Mutating an antibody Fv against a DUF982 domain-containing protein

The target is a DUF982 domain-containing protein from Agaricicola taiwanensis: MDTKPFRDVTLQTRQIGRYLVIADTVRALRFLTDEWPGEQTDERQAAELICREVLEGKEPPELARLALVHAAKASGVFIADDPRPRR

The starting binder, numbered sequentially along each chain, is: VH: EVQLVESGGALVQPGRSLRLSCAASGFTLKDYVIHWVRQAPGKGLEWVSGIDLITGRTGYADSVKGRFTISRDNAKNSLYLQVNSLRAEDTALYYCVKLELNPPGRGLVSNSLFYWGQGTLVTVSS VL: DIVMTQFPLSLPVTPGEPASISCRSSQSLETADGIQLLDWYLQKPGQSPQLLIYLASKQDSGVPDRFSGSGSGTDFTLKISRVEAEDVGVYYCMQNSGGYTFGQGTRLEIK

Backbone model:
């Protein structure tokens, strides 16, 4: 299955010391639909629709990434840079 | 070499306050998540407080919320735990713990309690 | 609050024999990606705790192969295939799915 990958997006969770890294449109859609941490917002709904269009081949994956970032910024959970080395 | 050195533990009476210190070497605190974990004598481990030094977020266990405050001094590469209104049940060895990210690069990324200091002992006794 | 329950609390073992420690959580520790948010720590006498196993089943660097972790959801197990004298100490499971909660500890002793 083509997951329509894109450059990593790092999201802050409510748990101190736990982050979510999303790097494809399939995972983004699941986060937006099933795991969204707050209220239903117009930005979340728009990002969901854009992710579906990307998975259908109607839009480029970069648009899903931008929509996810926009929705995450609106909800205060976006992290622009993840400086921590991975083990 | 990563090292964490705790200090400031003492014998005090109930209701008193202390400031515990955690001095870091071998890494820069401001880029990491640090926790305080305590262990009552002869007992198990209990998470107390944590700070994400990148974002400034803090968290506290319900047992200490409102009494304990975590803070930092980046110039001294040090973290502090102000412990107020001390009770007998706060008697414990207090560890400063640096988290490390677990290796999976995608999806949920979590931390393990990898680098522990030696602890500093707080005794609250009448 | 996620409660972590360990059993047994005391585990006397003959050297060279296997040991098994169980940890049960009050809620599933599994993420949407199938990741188990459970660690195992060993505190040897007079020492600070040390990480053994992370993500339920992954050995930390330098941990002997005789230590293995398994389990998912709410039920997790740490196994030591052949106990050695240096394995004496208290073993803790810890969840980091919601807050940070340790089990009560399992004291492993040589009998």
């Amino acid at each position: 299955m083509d997951t329509k990958p894109f450059r990593d997006v790092t999201l802050q969770t409510r748990q101190i010391g736990r982050y979510l890294v999303i790097a494809d449109t399939v995972r983004a859609l699941r986060f937006l639909t099933d795991e969204w941490p707050g209220e239903q917002t117009d930005e979340r709904q728009a990002a969901e629709l854009i992710c579906r269009e990307v998975l259908e081949g109607k839009e480029p994956p970069e648009l899903a990434r931008l929509a996810l970032v926009h929705a995450a910024k609106a909800s205060g959970v976006f992290i622009a840079d993840d400086p921590r080395p991975r083990r | 070499e990563v090292q964490l050195v705790e200090s400031g533990g003492a014998l005090v009476q109930p209701g008193r306050s202390l400031r515990l210190s955690c001095a870091a070497s071998g890494f820069t605190l401001k880029d990491y998540v640090i926790h305080w974990v305590r262990q009552a004598p002869g007992k198990g481990l209990e998470w107390v407080s944590g700070i994400d030094l990148i974002t400034g977020r803090t968290g506290y266990a319900d047992s200490v919320k409102g009494r304990f405050t975590i803070s930092r001094d980046n110039a001294k590469n040090s973290l502090y735990l102000q412990v107020n209104s001390l009770r007998a049940e706060d008697t414990a060895l207090y560890y400063c713990v640096k988290l490390e990210l677990n290796p999976p690069g995608r999806g949920l990324v979590s931390n393990s309690l990898f680098y522990w200091g030696q602890g500093t002992l707080v005794t609250v006794s009448s | 609050d996620i409660v972590m329950t360990q059993f047994p609390l005391s585990l006397p073992v003959t050297p060279g024999e296997p040991a098994s420690i169980s940890c049960r959580s009050s809620q599933s520790l599994e993420t949407a990606d199938g990741i188990q948010l459970l660690d195992w720590y060993l505190q040897k006498p007079g020492q600070s705790p040390q990480l053994l196993i992370y993500l339920a089943s992954k050995q930390d660097s330098g941990v002997p192969d005789r230590f293995s972790g398994s389990g998912s959801g709410t039920d997790f197990t740490l196994k030591i295939s052949r106990v050695e004298a240096e394995d004496v100490g208290v073993y803790y499971c810890m969840q980091n799915s919601g807050g940070y909660t340790f089990g009560q500890g399992t004291r492993l002793e040589i009998k």

All structures and outcomes here are computed by structure prediction, and real binding may differ.

The first mutant pairs heavy R57D with light A32Q, and likely binds more loosely than the starting design, our initial incumbent. Heavy R57, in CDR-H2, lies against target Q12 and R14 and hydrogen bonds to the backbone of T13 and R14, while light A32 only grazes target R30 and E35. The mutant cannot be placed reliably. Aspartate lacks arginine's reach and hydrogen bond donors, but either mutation could be responsible.

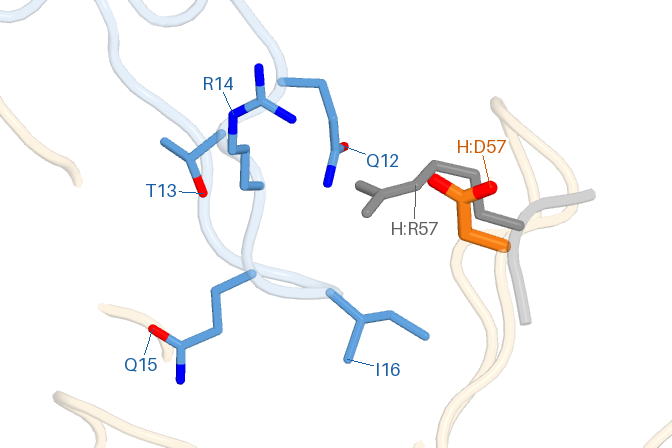
Heavy R57D near target Q12 through I16, with the old side chain gray, the new one orange and target residues blue. Throughout, dashed lines are the polar contacts of just the one model drawn; the text follows the consensus of the predictions, so the two can differ.

Calculations indicate that heavy V109I strongly favors complex formation. In CDR-H3, the valine pairs backbone to backbone with target Y19 and rests against it. Isoleucine does the same and also reaches target V21, so its extra carbon probably extends a hydrophobic contact without disturbing the strand pairing. Although heavy R57 leaves target R14 and light S97 loses its bond to target R18, this mutant becomes the incumbent.

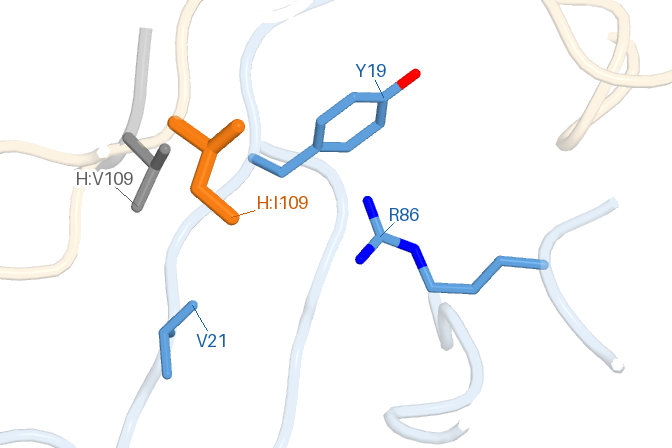
Heavy V109I with target Y19, V21 and R86.

Heavy G107R appears highly detrimental to predicted binding. The glycine pairs its backbone with target V21, whereas arginine merely brushes V21 and A23. Heavy I109 also loses its backbone bond to target Y19 and its contact with V21, and new contacts elsewhere do not compensate. Glycine's small size and flexibility may be what lets this loop lie along the target strand.

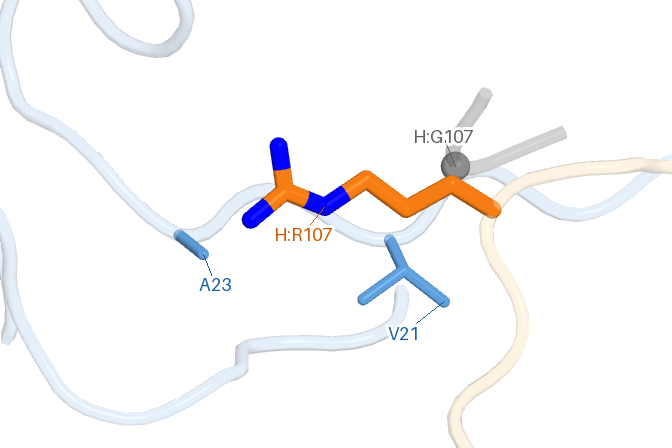
Heavy G107R with target V21 and A23.

What heavy D52T does, in the model, is sharply reduce binding. The CDR-H2 aspartate hydrogen bonds to target Y19, and with threonine no dependable pose emerges. Threonine can form hydrogen bonds too, but it is uncharged and branches close to the backbone, so it may be a poor substitute for the carboxylate.

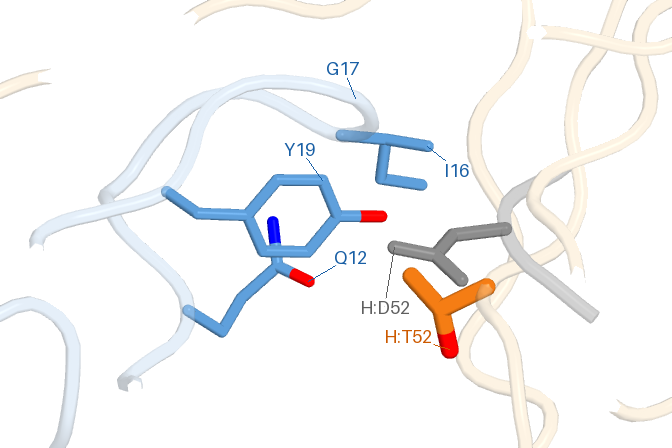
Heavy D52T with target Q12, I16, G17 and Y19.

As far as predicted binding goes, light N96G with light Y100L is very detrimental. In CDR-L3, light N96 makes backbone hydrogen bonds to target Q15 and R18, and light Y100 rests on Q15 and bonds to the backbone of I16. Glycine keeps only glancing contact, and leucine has no consistent partner. Both positions lose their hold, so we cannot apportion the damage.

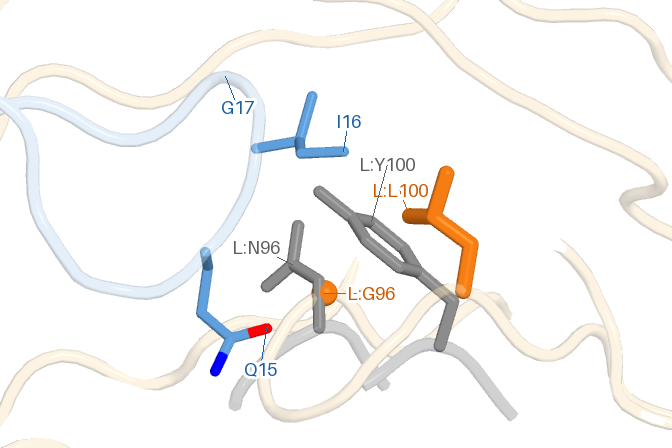
Light N96G and Y100L with target Q15, I16 and G17.

Heavy D52V likely makes a much looser binder than the incumbent. Valine has no polar side-chain group to replace the aspartate's bond to target Y19, and the complex is again too uncertain to interpret. Neither of the small branched residues serves here.

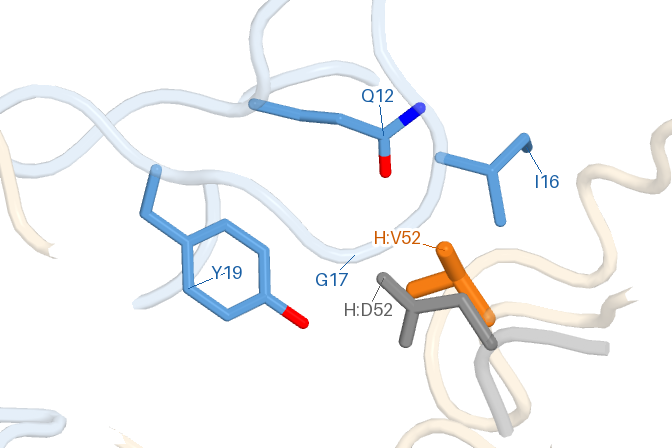
Heavy D52V with target Q12, I16, G17 and Y19.

Calculations indicate that light D33R strongly disfavors complex formation. This CDR-L1 aspartate forms salt bridges with R27 and R30 on a target helix. The mutant has no trustworthy pose, but a reasonable inference is that reversing the charge turns attraction into repulsion.

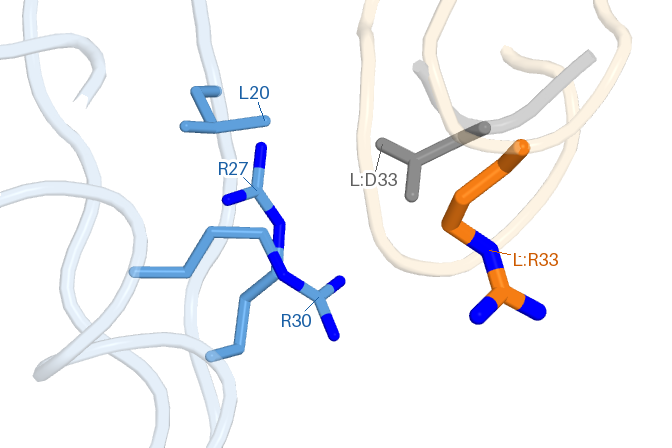
Light D33R with target L20, R27 and R30.

Heavy V33P appears very harmful to modelled binding. Valine and proline both sit against target G17, so the contacts do not explain the result. Proline removes a backbone NH and restricts the chain, which might strain CDR-H1.

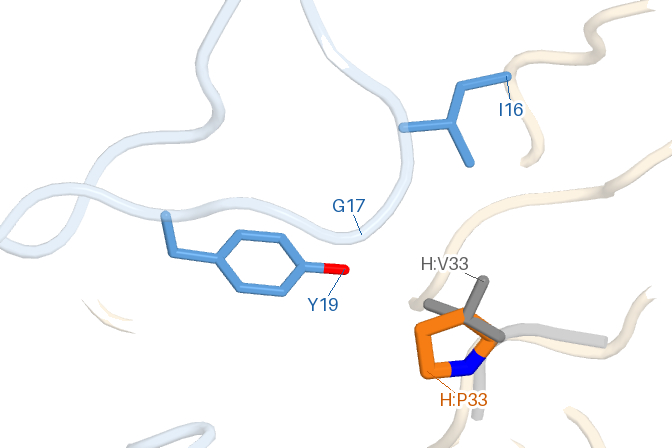
Heavy V33P with target I16, G17 and Y19.

Light N96L is expected to reduce binding greatly. Leucine keeps the backbone hydrogen bond to target R18 but loses the one to Q15. A side chain can matter even where the backbone does the bonding: asparagine's polar amide may hold CDR-L3 in a shape that the similarly sized leucine cannot.

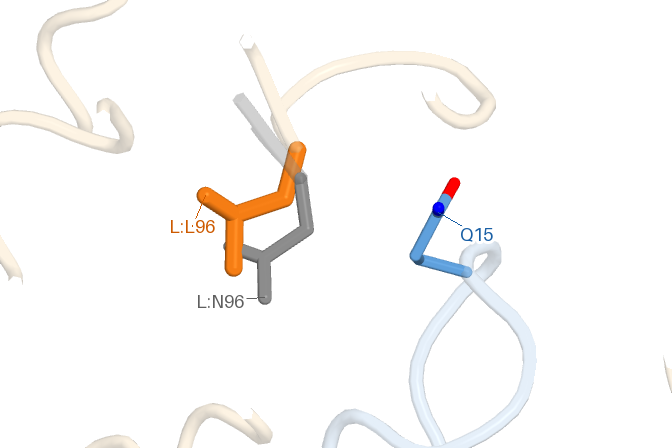
Light N96L with target Q15.

For predicted binding, light N96R is also severely detrimental. The backbone bonds to target Q15 and R18 dwindle to faint contact, heavy R57 leaves target Q12, and heavy L101 leaves target Y19. Gains elsewhere, including a salt bridge from heavy R106 to target D8, fall short. With glycine, leucine and arginine all losing backbone bonds here, asparagine seems particularly suited to this loop.

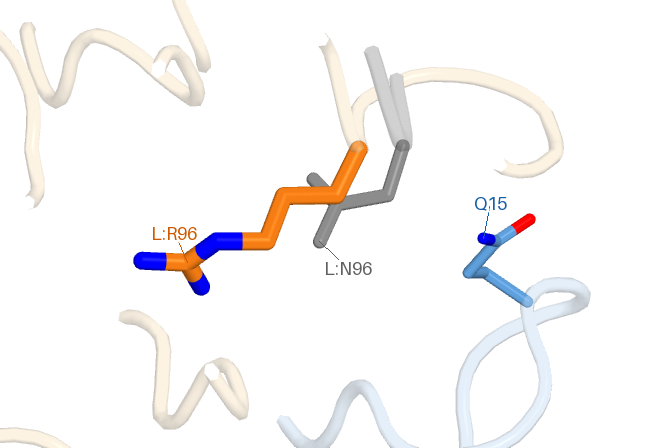
Light N96R with target Q15.

Heavy D52Q likely loosens binding a great deal. Yet glutamine retains the hydrogen bond to target Y19 and also leans against that residue, while heavy L101 gains contact with target P83. These contacts do not account for the loss. Taken with threonine and valine, the result suggests that aspartate's charge and compact shape matter beyond the bond itself.

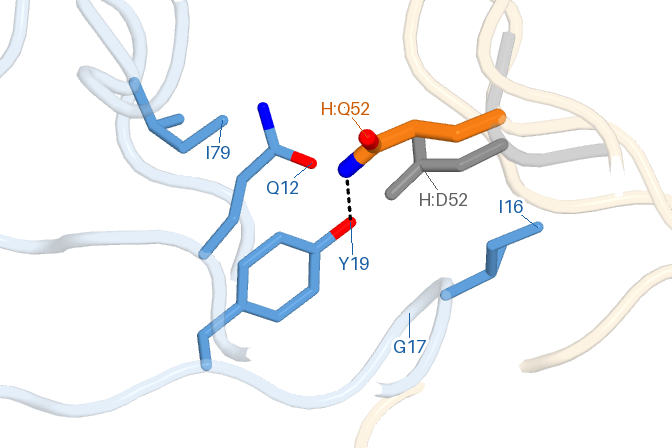
Heavy D52Q with target Q12, I16, G17, Y19 and I79.

Calculations indicate that heavy S110A with light Y100G heavily disfavors the complex. Heavy 110 is only marginally in touch with the target as serine or alanine. Glycine at light 100 gives up tyrosine's contacts with target Q15 and I16; light N96 also loses its bond to Q15, and heavy R57 comes away from target Q12 and I16. New CDR-H3 contacts do not rescue it. The missing ring is a plausible cause, though the mutations are not separated.

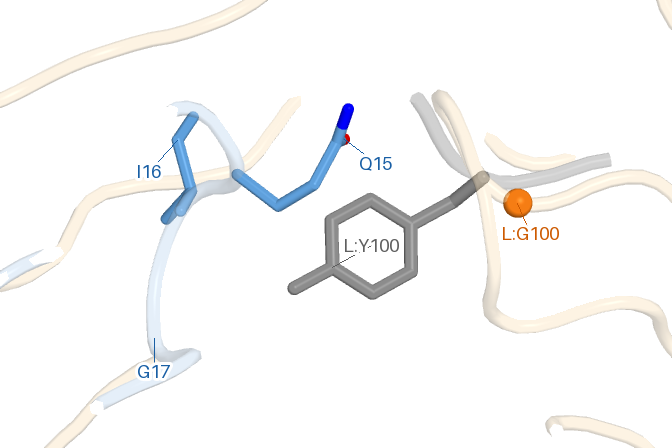
Light Y100G with target Q15, I16 and G17.

Heavy D52Y with light Y100W appears strongly detrimental in the prediction. The original residues hydrogen bond to target Y19 and the backbone of target I16, respectively, and the bulkier pair yields no credible pose. The earlier substitutions cast suspicion on heavy 52, and this mutant cannot tell us what tryptophan does alone.

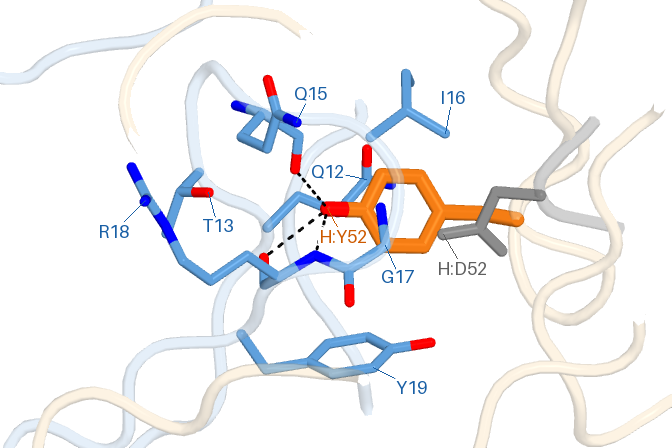
Heavy D52Y with target Q12, T13 and Q15 through Y19.

What heavy K30Y and heavy T55H do together is reduce predicted binding. Heavy 30 has no lasting target contact in either form. At heavy 55, threonine touches target Q12, while histidine also hydrogen bonds to it and reaches target I79. Meanwhile heavy D52 trades its bond to target Y19 for one to Q12. That rearrangement may cost more than the added contacts provide.

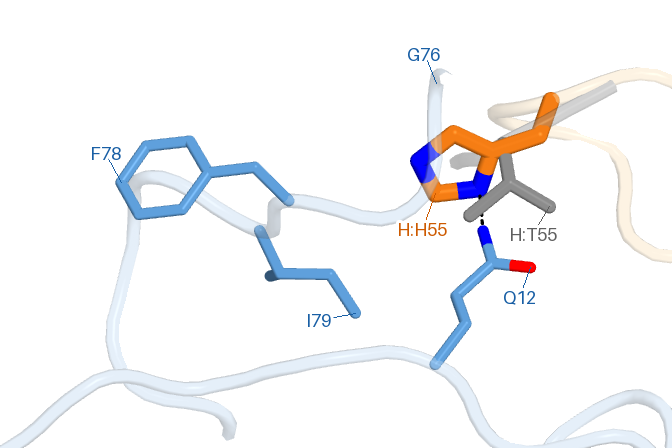
Heavy T55H with target Q12, G76, F78 and I79.

As far as computed binding goes, heavy D31N is about neutral. Neither residue engages the target consistently from this CDR-H1 position, so the charge seems dispensable. A few contacts appear elsewhere, such as heavy E100 with target R86, but the incumbent stays.

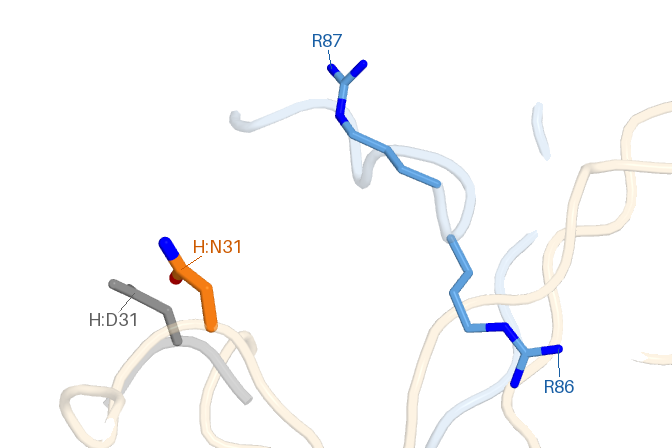
Heavy D31N with target R86 and R87.

Light S97Y with light Y100W likely makes a tighter binder than the incumbent. At light 97, serine's slight contact with target Q15 and R18 gives way to a backbone hydrogen bond to R18. At light 100, tryptophan forgoes tyrosine's hydrogen bond but lies against both target Q15 and I16, plausibly thanks to its broader ring. Heavy V33 loses contact with target G17, and heavy R57 with target Q12. The gain belongs to the pair, and both mutations join heavy V109I in the new incumbent.

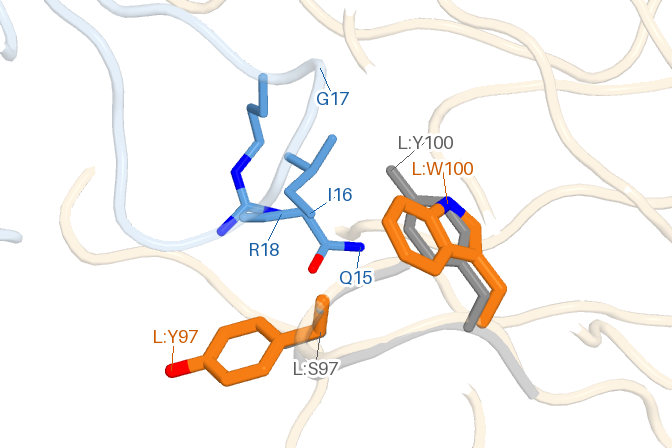
Light S97Y and Y100W with target Q15, I16, G17 and R18.

On this new background, calculations indicate that heavy G107R again strongly disfavors complex formation. Glycine's backbone pairing with target V21 vanishes, arginine finds no stable partner, and the binder shifts on the target. Heavy L101 and I109 both come away from target Y19. The recurrence supports the idea that strand pairing here depends on glycine.

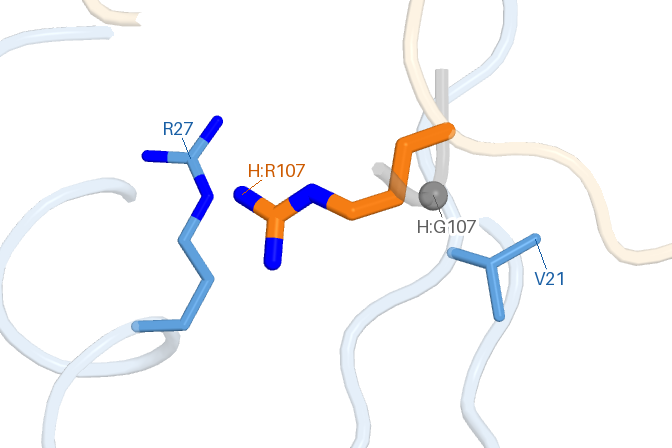
Heavy G107R with target V21 and R27.

Heavy R106P appears detrimental to predicted binding. Neither arginine nor proline holds a persistent target contact, but heavy L101 loses its contact with target Y19. The effect is probably indirect, with proline constraining the shape of CDR-H3. The incumbent stands.

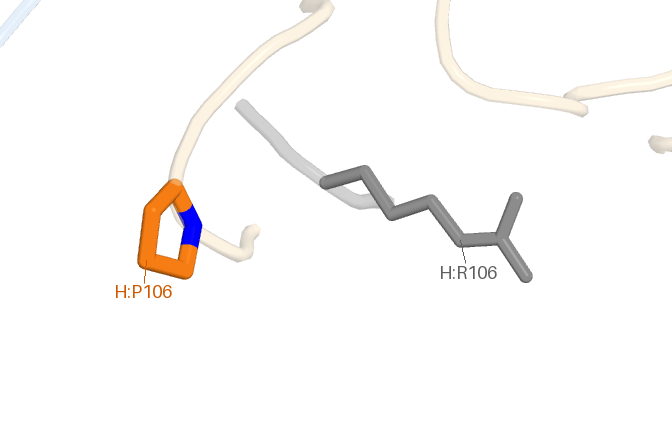
Heavy R106P, with the old binder superimposed on the new pose and no target residue near enough to draw.

The best design overall carries heavy V109I, light S97Y and light Y100W. It is predicted to bind far better than the start, with a confidently modelled interface.

Its sequence is: VH: EVQLVESGGALVQPGRSLRLSCAASGFTLKDYVIHWVRQAPGKGLEWVSGIDLITGRTGYADSVKGRFTISRDNAKNSLYLQVNSLRAEDTALYYCVKLELNPPGRGLISNSLFYWGQGTLVTVSS VL: DIVMTQFPLSLPVTPGEPASISCRSSQSLETADGIQLLDWYLQKPGQSPQLLIYLASKQDSGVPDRFSGSGSGTDFTLKISRVEAEDVGVYYCMQNYGGWTFGQGTRLEIK

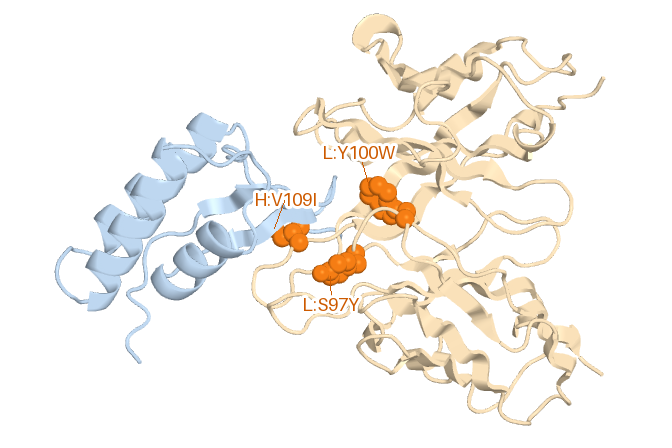
The whole final complex, with the target pale blue, the binder pale orange and side chains that differ from the start as orange spheres.

The predictions favor a binder that follows the target's loop and strand from Q12 to V21, largely through backbone hydrogen bonds. In CDR-H3, they favor glycine at heavy 107 to pair with target V21, and hydrophobic isoleucine at heavy 109 to pair with Y19 and cover Y19 and V21. Heavy L101 adds contact with target Y19 and P83 through P85, though it is never varied. In CDR-H2, heavy 52 wants aspartate, which bonds to target Y19 and the G17 backbone, and the long heavy R57 reaches target Q12 through R14.

On the light chain, the predictions favor asparagine at 96 and the aromatic pair Y97 and W100 along target Q15 through R18, with acidic D33 facing target R27 and R30. They argue against reversing that charge, replacing heavy D52 or light N96, putting arginine at heavy 107, or introducing proline at heavy 33 or 106. Shrinking light 100 also looks unfavorable, although it is only tested alongside other mutations. Added contacts are no assurance of better predicted binding, especially when they come at the expense of those around target Y19.